Client: How does my starting antibody Fv sit on Magnetococcus rubredoxin?

Target: MGVWCCMSCEYEYDEEVGSTATGIVAGTDFDTLPKDWRCPVCGLSKEHFQSEDMLRGESPIELADADDEEIEF

Starting design: VH: EVQLVESGGGLVQPGGSLRLSCAASGFTIGKSGMHWVRQAPGKGLEWVARILSLDDIIRYADSVKGRFTISADTSKNTAYLQMNSLRAEDTAVYYCAKALFVERRISGFVWGQGTLVTVSS VL: DIQMTQSPSSLSASVGDRVTITCRASQDISIFGINFLAWYQQKPGKAPKLLIYWASNLESGVPSRFSGSGSGTDFTLTISSLQPEDFATYYCQQQLHLSTTFGQGTKVEIK

Structure prediction before any mutation:
Amino acid sequence: MGVWCCMSCEYEYDEEVGSTATGIVAGTDFDTLPKDWRCPVCGLSKEHFQSEDMLRGESPIELADADDEEIEF
Amino acid sequence: EVQLVESGGGLVQPGGSLRLSCAASGFTIGKSGMHWVRQAPGKGLEWVARILSLDDIIRYADSVKGRFTISADTSKNTAYLQMNSLRAEDTAVYYCAKALFVERRISGFVWGQGTLVTVSS
Amino acid sequence: DIQMTQSPSSLSASVGDRVTITCRASQDISIFGINFLAWYQQKPGKAPKLLIYWASNLESGVPSRFSGSGSGTDFTLTISSLQPEDFATYYCQQQLHLSTTFGQGTKVEIK
Repeated sequence: MGVWCCMSCEYEYDEEVGSTATGIVAGTDFDTLPKDWRCPVCGLSKEHFQSEDMLRGESPIELADADDEEIEF
Repeated sequence: EVQLVESGGGLVQPGGSLRLSCAASGFTIGKSGMHWVRQAPGKGLEWVARILSLDDIIRYADSVKGRFTISADTSKNTAYLQMNSLRAEDTAVYYCAKALFVERRISGFVWGQGTLVTVSS
Repeated sequence: DIQMTQSPSSLSASVGDRVTITCRASQDISIFGINFLAWYQQKPGKAPKLLIYWASNLESGVPSRFSGSGSGTDFTLTISSLQPEDFATYYCQQQLHLSTTFGQGTKVEIK
């Protein structure tokens, strides 16, 4: 279970929480959302979403890890 | 015309509390992230918190986690920042900001005028 | 968090000068070909004003003497011919997902 972030707006889909705005129950994996599911804020498709884990340090983009890494800069 | 009006700043002792308000007009909050950004006297801009009222998506800066709470009341079109356990280093002008979008992609902020919070004995 | 470092911290210039301010991100801030980098102007006692979004796009109503360039981690704001109203502090901002951070600012002063 994780968080999936829209890459054009501020919306975040949390698999543990689901989405009241789009009628998705808690515990629904992002990959299992309907193909036509869209960000409730910007309307973009699932392909514009990226996992938080990827954004934090597994991407070629090399995003910083979580808040407690100040020493490791 | 988009307008953001902050209020609730003032002088408070260390360990005290204040609640800031950001009244929005010209748009409906909910799909726009509402942000607080602060600026200590003579210093740069520091992001504090964001709320996206659609699905209540909230994030905080590490410097304020556990002490500050961001919230929104969509019926009043207003965002809030509850600041507890205030410290001298929290002294700043607090700006409310709204995310802007071009072609559905985030492009920057529009800002309110700011409200001054002074934490001193 | 992504650190944003501006250079210089301050500069003195005359009306008519070309001014260049740089901003470096500690990590690549581009996604799908868009650099999530904004530039702001702030005058004393005022809120910041958006100048440039997505590194190079001029916000509506901003004079064309302002321009932005760069990609990935290295970005530049240029004022082609400095005017009296341009003496201010300038900030870069990254808005890549999860959080946003600002550069420490560059103060542009009259020589």

Consultant: Numbering each chain sequentially, VH CDR-H2 lies against target Y11 and S19 to A21, with VH R50 and R59 forming salt bridges to target E12. VH G33 and H35 hydrogen-bond to target E10, CDR-H3 meets S8 and C9, and VL covers M7 and the helix around L55. All structures and effects here are model predictions, untested by experiment.

Client: What do VH K to W at position 31, D to L at 55 and R to K at 59 do to the interaction?

Consultant: They are predicted to loosen it greatly, leaving no reliable pose. Leucine cannot reproduce VH D55's hydrogen bonds to target Y11, S19, T20 and A21, though any of the mutations could be responsible.

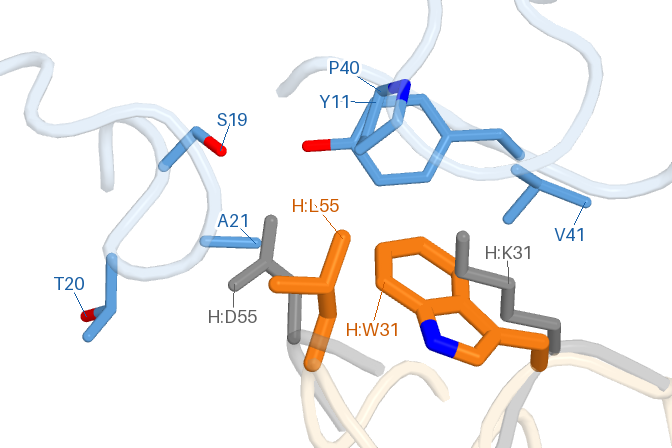
VH D to L at 55 and K to W at 31, overlaid on the earlier pose near target Y11, S19 and V41, with old side chains gray, new ones orange and target residues blue. Dashes in these pictures mark polar contacts in a single prediction; the discussion ignores those that don't recur across predictions.

Client: Should I prioritize VH R to G at position 59?

Consultant: No, predicted binding falls sharply, with no dependable placement. Glycine gives up the salt bridges to target E12 and E52, which apparently outweigh any repulsion from nearby target R56.

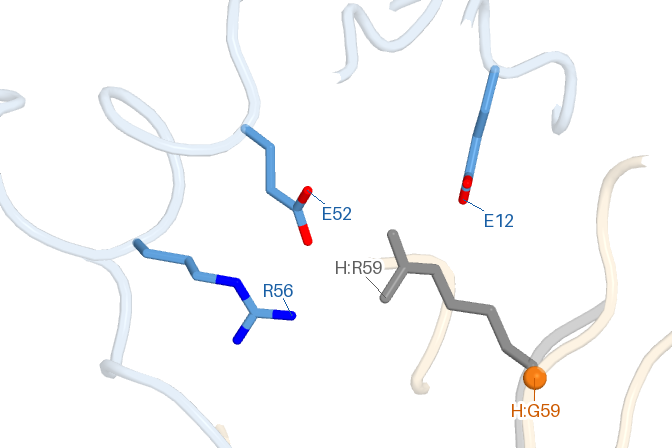
VH R to G at 59, overlaid on the earlier pose beside target E12, E52 and R56.

Client: How would you categorise VH L to N at position 52?

Consultant: Strongly affinity-reducing in the model, which cannot settle on a pose. Leucine rests against target Y11 and V41, a hydrophobic patch that probably suits a polar amide poorly.

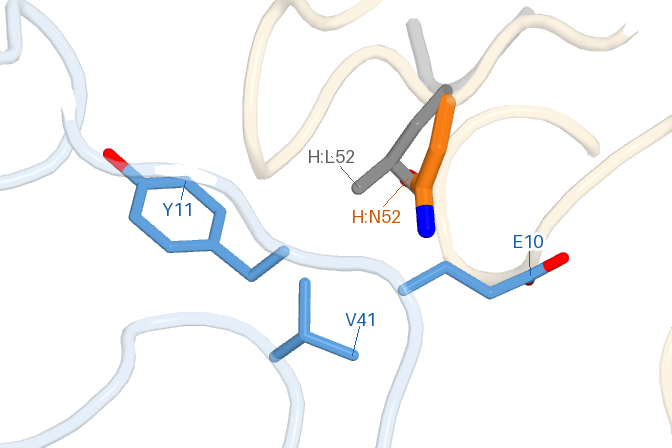
VH L to N at 52, overlaid on the earlier pose near target E10, Y11 and V41.

Client: Will binding be worse with VH K to Q at position 31, D to R at 55 and I to G at 57, plus VL L to K at 98?

Consultant: Yes, predicted to be far worse, without a trustworthy pose. The variant reverses VH 55's charge, removes the side chain covering target Y11 and E12, and puts lysine near target R56. Each could hurt.

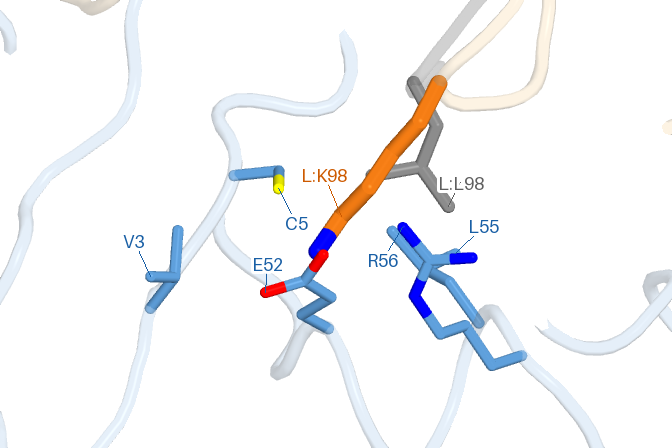
VL L to K at 98, overlaid on the earlier pose near target E52, L55 and R56.

Client: What happens with VH L to F at position 52 and I to V at 106, plus VL I to M at 31?

Consultant: The modelled interaction loosens. All three keep their partners, VH F52 also reaches target E10, and a few contacts appear elsewhere. However, VH K31 loses target P40 and V41, and VH G33 loses E10. The larger ring may displace CDR-H1, but it is not tested alone.

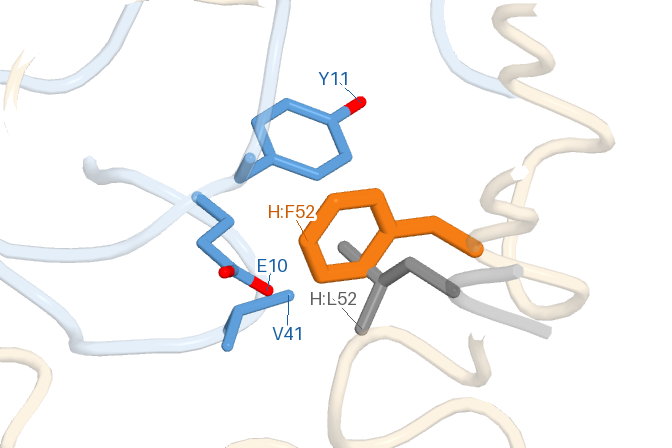
VH L to F at 52 beside target E10, Y11 and V41.

Client: Should I prioritize VH R to L at position 50, L to F at 54 and A to L at 99, with VL S to A at 30?

Consultant: No, expected binding drops steeply and the pose is unresolved. Losing VH R50's salt bridge to target E12 is one plausible cause, as is crowding near target P40 or E10.

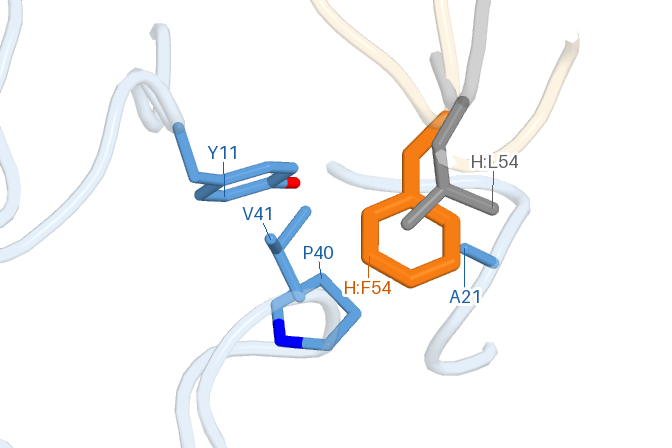
VH L to F at 54, overlaid on the earlier pose near target A21, P40 and V41.

Client: Categorise VH K to R at position 31, R to L at 50 and R to A at 104, with VL F to W at 32.

Consultant: Heavily affinity-reducing by prediction, with no convincing pose. VH R50's salt bridge goes again, as does the side chain touching target C42, while a bulkier ring must fit beside target M7. Their effects cannot be separated.

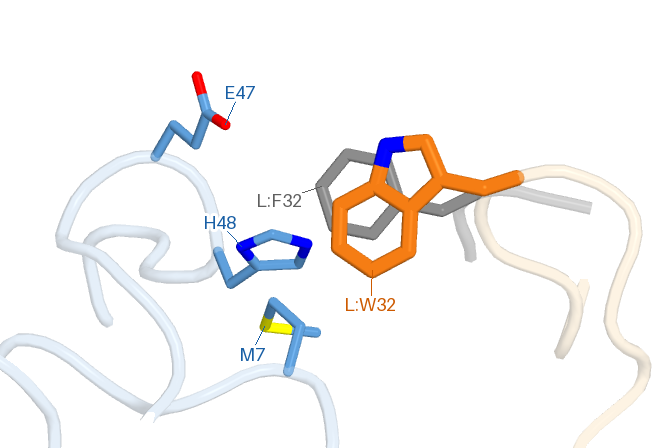
VL F to W at 32, overlaid on the earlier pose near target M7, E47 and H48.

Client: Is binding worse with VH G to D at position 33, R to N at 50 and D to S at 55, plus VL L to Y at 96?

Consultant: Yes, the model rates it much worse and finds no firm placement. Adding an acid beside target E10 while removing the arginine paired with E12 probably makes this acidic stretch repulsive.

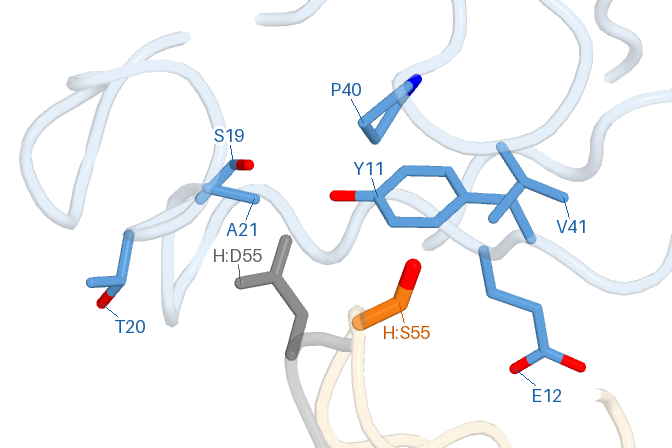
VH D to S at 55, overlaid on the earlier pose near target Y11, S19 and A21.

Client: What does VH G to Y at position 33 do alone?

Consultant: It greatly loosens the predicted interaction, and the pose becomes uncertain. Glycine's backbone hydrogen-bonds to target E10, an approach that likely leaves no room for a ring.

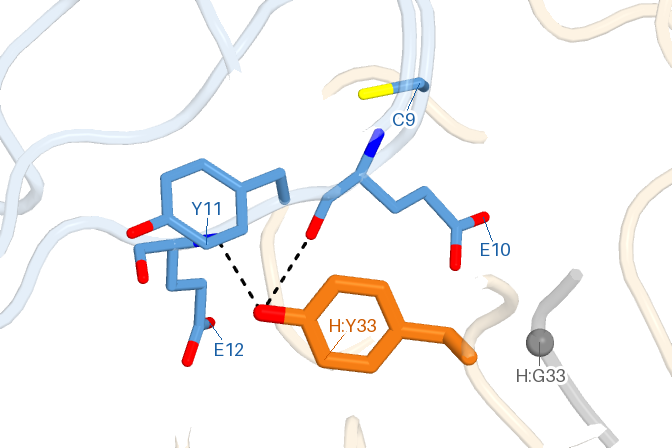
VH G to Y at 33 near target C9, E10 and Y11.

Client: Is it worth making VH R to S at position 50, D to R at 55 and R to S at 59, with VL L to Y at 98?

Consultant: No, computed binding falls a long way, with no credible pose. Both salt bridges to target E12 are removed, and arginine cannot accept hydrogen bonds as VH D55 does. The starting design remains the template.

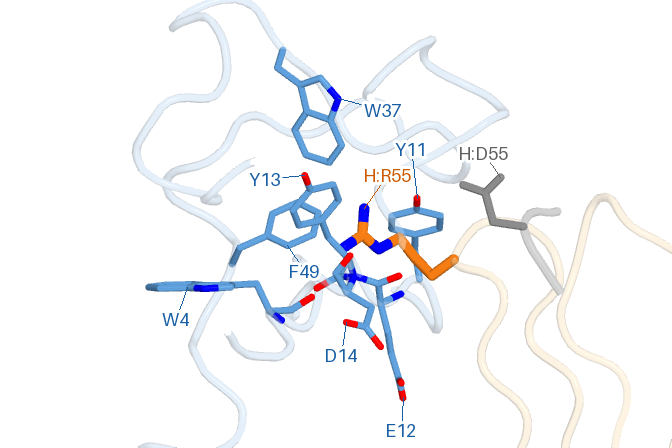
VH D to R at 55, overlaid on the earlier pose near target Y11, E12 and D14.

Client: How do you class VH K to Y at position 31, D to E at 55 and R to T at 105?

Consultant: Affinity-enhancing in the model, so this becomes the template. VH Y31 still touches target V41 but drops the hydrogen bond to P40. VH E55 keeps aspartate's hydrogen bonds, and VH T105 still meets target S8. The contacts do not explain the gain.

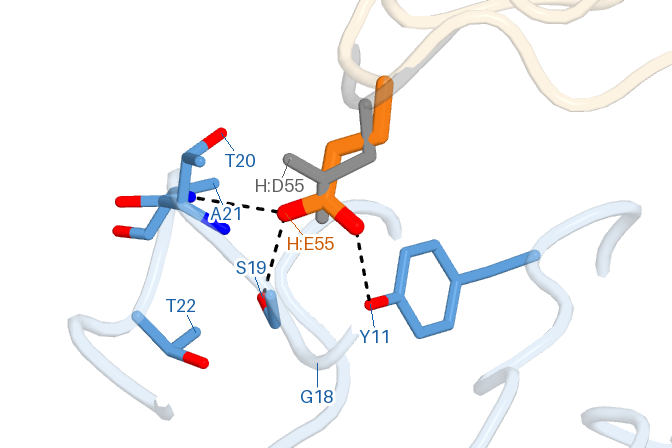
VH D to E at 55 beside target Y11, S19, T20 and A21.

Client: Will it bind worse with VH I to N at position 57, V to S at 102 and R to S at 104, plus VL H to L at 97?

Consultant: Yes, far worse by prediction. VH N57 gains a hydrogen bond to target E12's backbone but leaves Y11, and VH S104 only grazes C42. VH 102 has no lasting contact either way, and VL 97 stays on target L55. Uncovering Y11 may be the main cost.

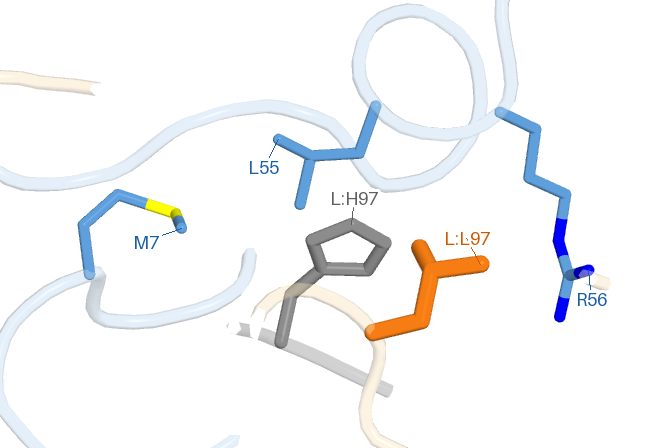
VL H to L at 97 near target M7, L55 and R56.

Client: What is the effect of VH Y to L at position 31, E to D at 55 and T to R at 105?

Consultant: The computed interaction loosens. VH 55 and 105 regain their starting residues with the same partners, while VH L31 merely brushes target P40 and V41. That suggests tyrosine's packing helps, though the reversions could also matter.

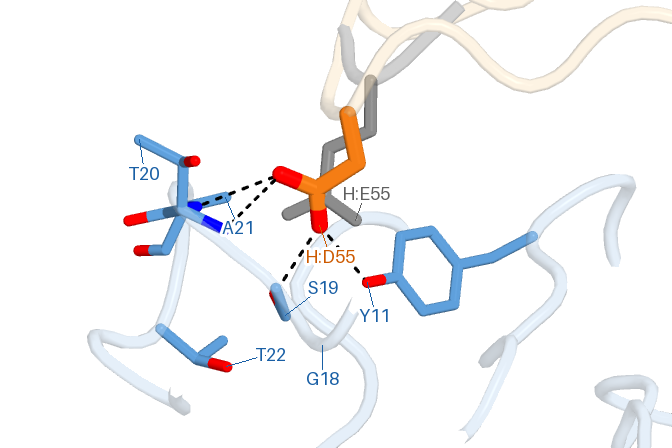
VH E to D at 55 beside target Y11, S19, T20 and A21.

Client: Should I prioritize VH L to P at position 54?

Consultant: No, predicted binding falls substantially. Contact with target P40 disappears, and VH L52 and E55 both lose target Y11. Proline probably distorts CDR-H2, spreading the damage to its neighbours.

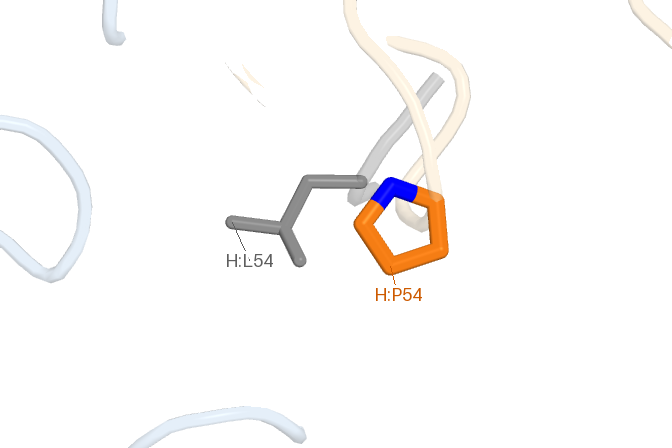
VH L to P at 54, with the earlier binder overlaid on the new pose.

Client: Categorise VH A to N at position 99 and R to G at 104, with VL F to R at 36 and H to L at 97.

Consultant: Affinity-enhancing as modelled, and the new template. VH N99 and VL R36 turn glancing contacts into hydrogen bonds, to target E10 and the M7 backbone respectively. VL L97 now touches target R56 as well as L55. VH G104 gives up target C42, while VH T105 gains a hydrogen bond to S8. The added polar pairing may explain the gain, but no mutation is isolated.

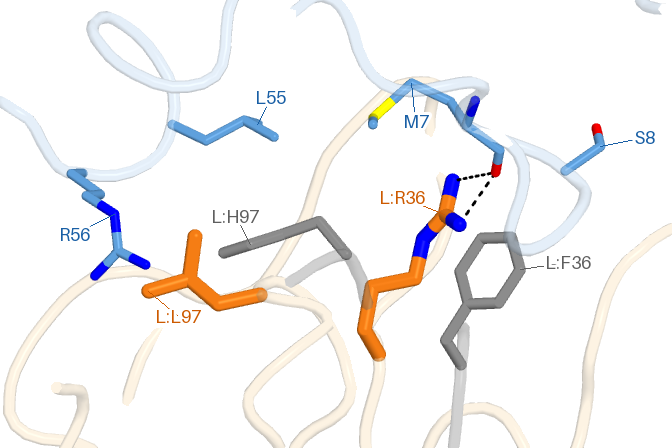
VL H to L at 97 and F to R at 36 near target M7, S8, L55 and R56.

Client: Is VL S to P at position 99 going to bind worse?

Consultant: No, better by prediction, so it is carried forward. Neither residue holds a contact with the target, but VL L98 gains a backbone hydrogen bond to target R56. Proline may stiffen CDR-L3 in a useful shape, offsetting some lost VH contacts, including E55's hydrogen bond to target Y11.

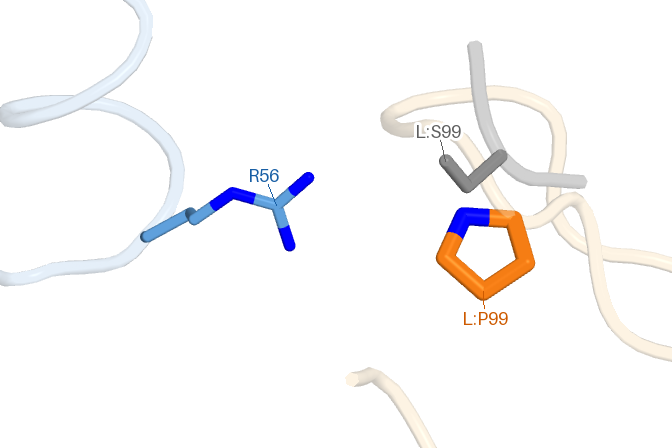
VL S to P at 99 near target R56.

Client: Which design is best overall?

Consultant: That last variant, with a confidently modelled interface and predicted binding far better than the start. It carries VH Y31, E55, N99, G104 and T105, and VL R36, L97 and P99.

Final design: VH: EVQLVESGGGLVQPGGSLRLSCAASGFTIGYSGMHWVRQAPGKGLEWVARILSLEDIIRYADSVKGRFTISADTSKNTAYLQMNSLRAEDTAVYYCAKNLFVEGTISGFVWGQGTLVTVSS VL: DIQMTQSPSSLSASVGDRVTITCRASQDISIFGINRLAWYQQKPGKAPKLLIYWASNLESGVPSRFSGSGSGTDFTLTISSLQPEDFATYYCQQQLLLPTTFGQGTKVEIK

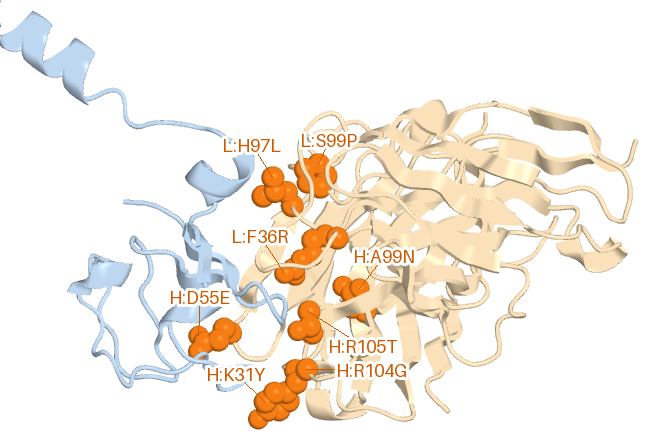
The final complex, target pale blue and binder pale orange, with side chains changed from the start as orange spheres.

Client: So what does this target want?

Consultant: The predictions favor arginines at VH 50 and 59 facing target E12, with glycine at VH 33 and hydrogen-bond donors at VH 35 and 99 around E10. They favor aliphatic side chains at VH 52, 54 and 57 over target Y11 and V41, and an acid at VH 55 beside S19. In VL, they favor R36 at target M7's backbone, leucines against L55 and R56, and proline at 99. Several of these preferences rest on combined mutations. They argue most directly against bulk at VH 33, a polar amide at VH 52, proline at VH 54 and stripping the side chain from VH 59.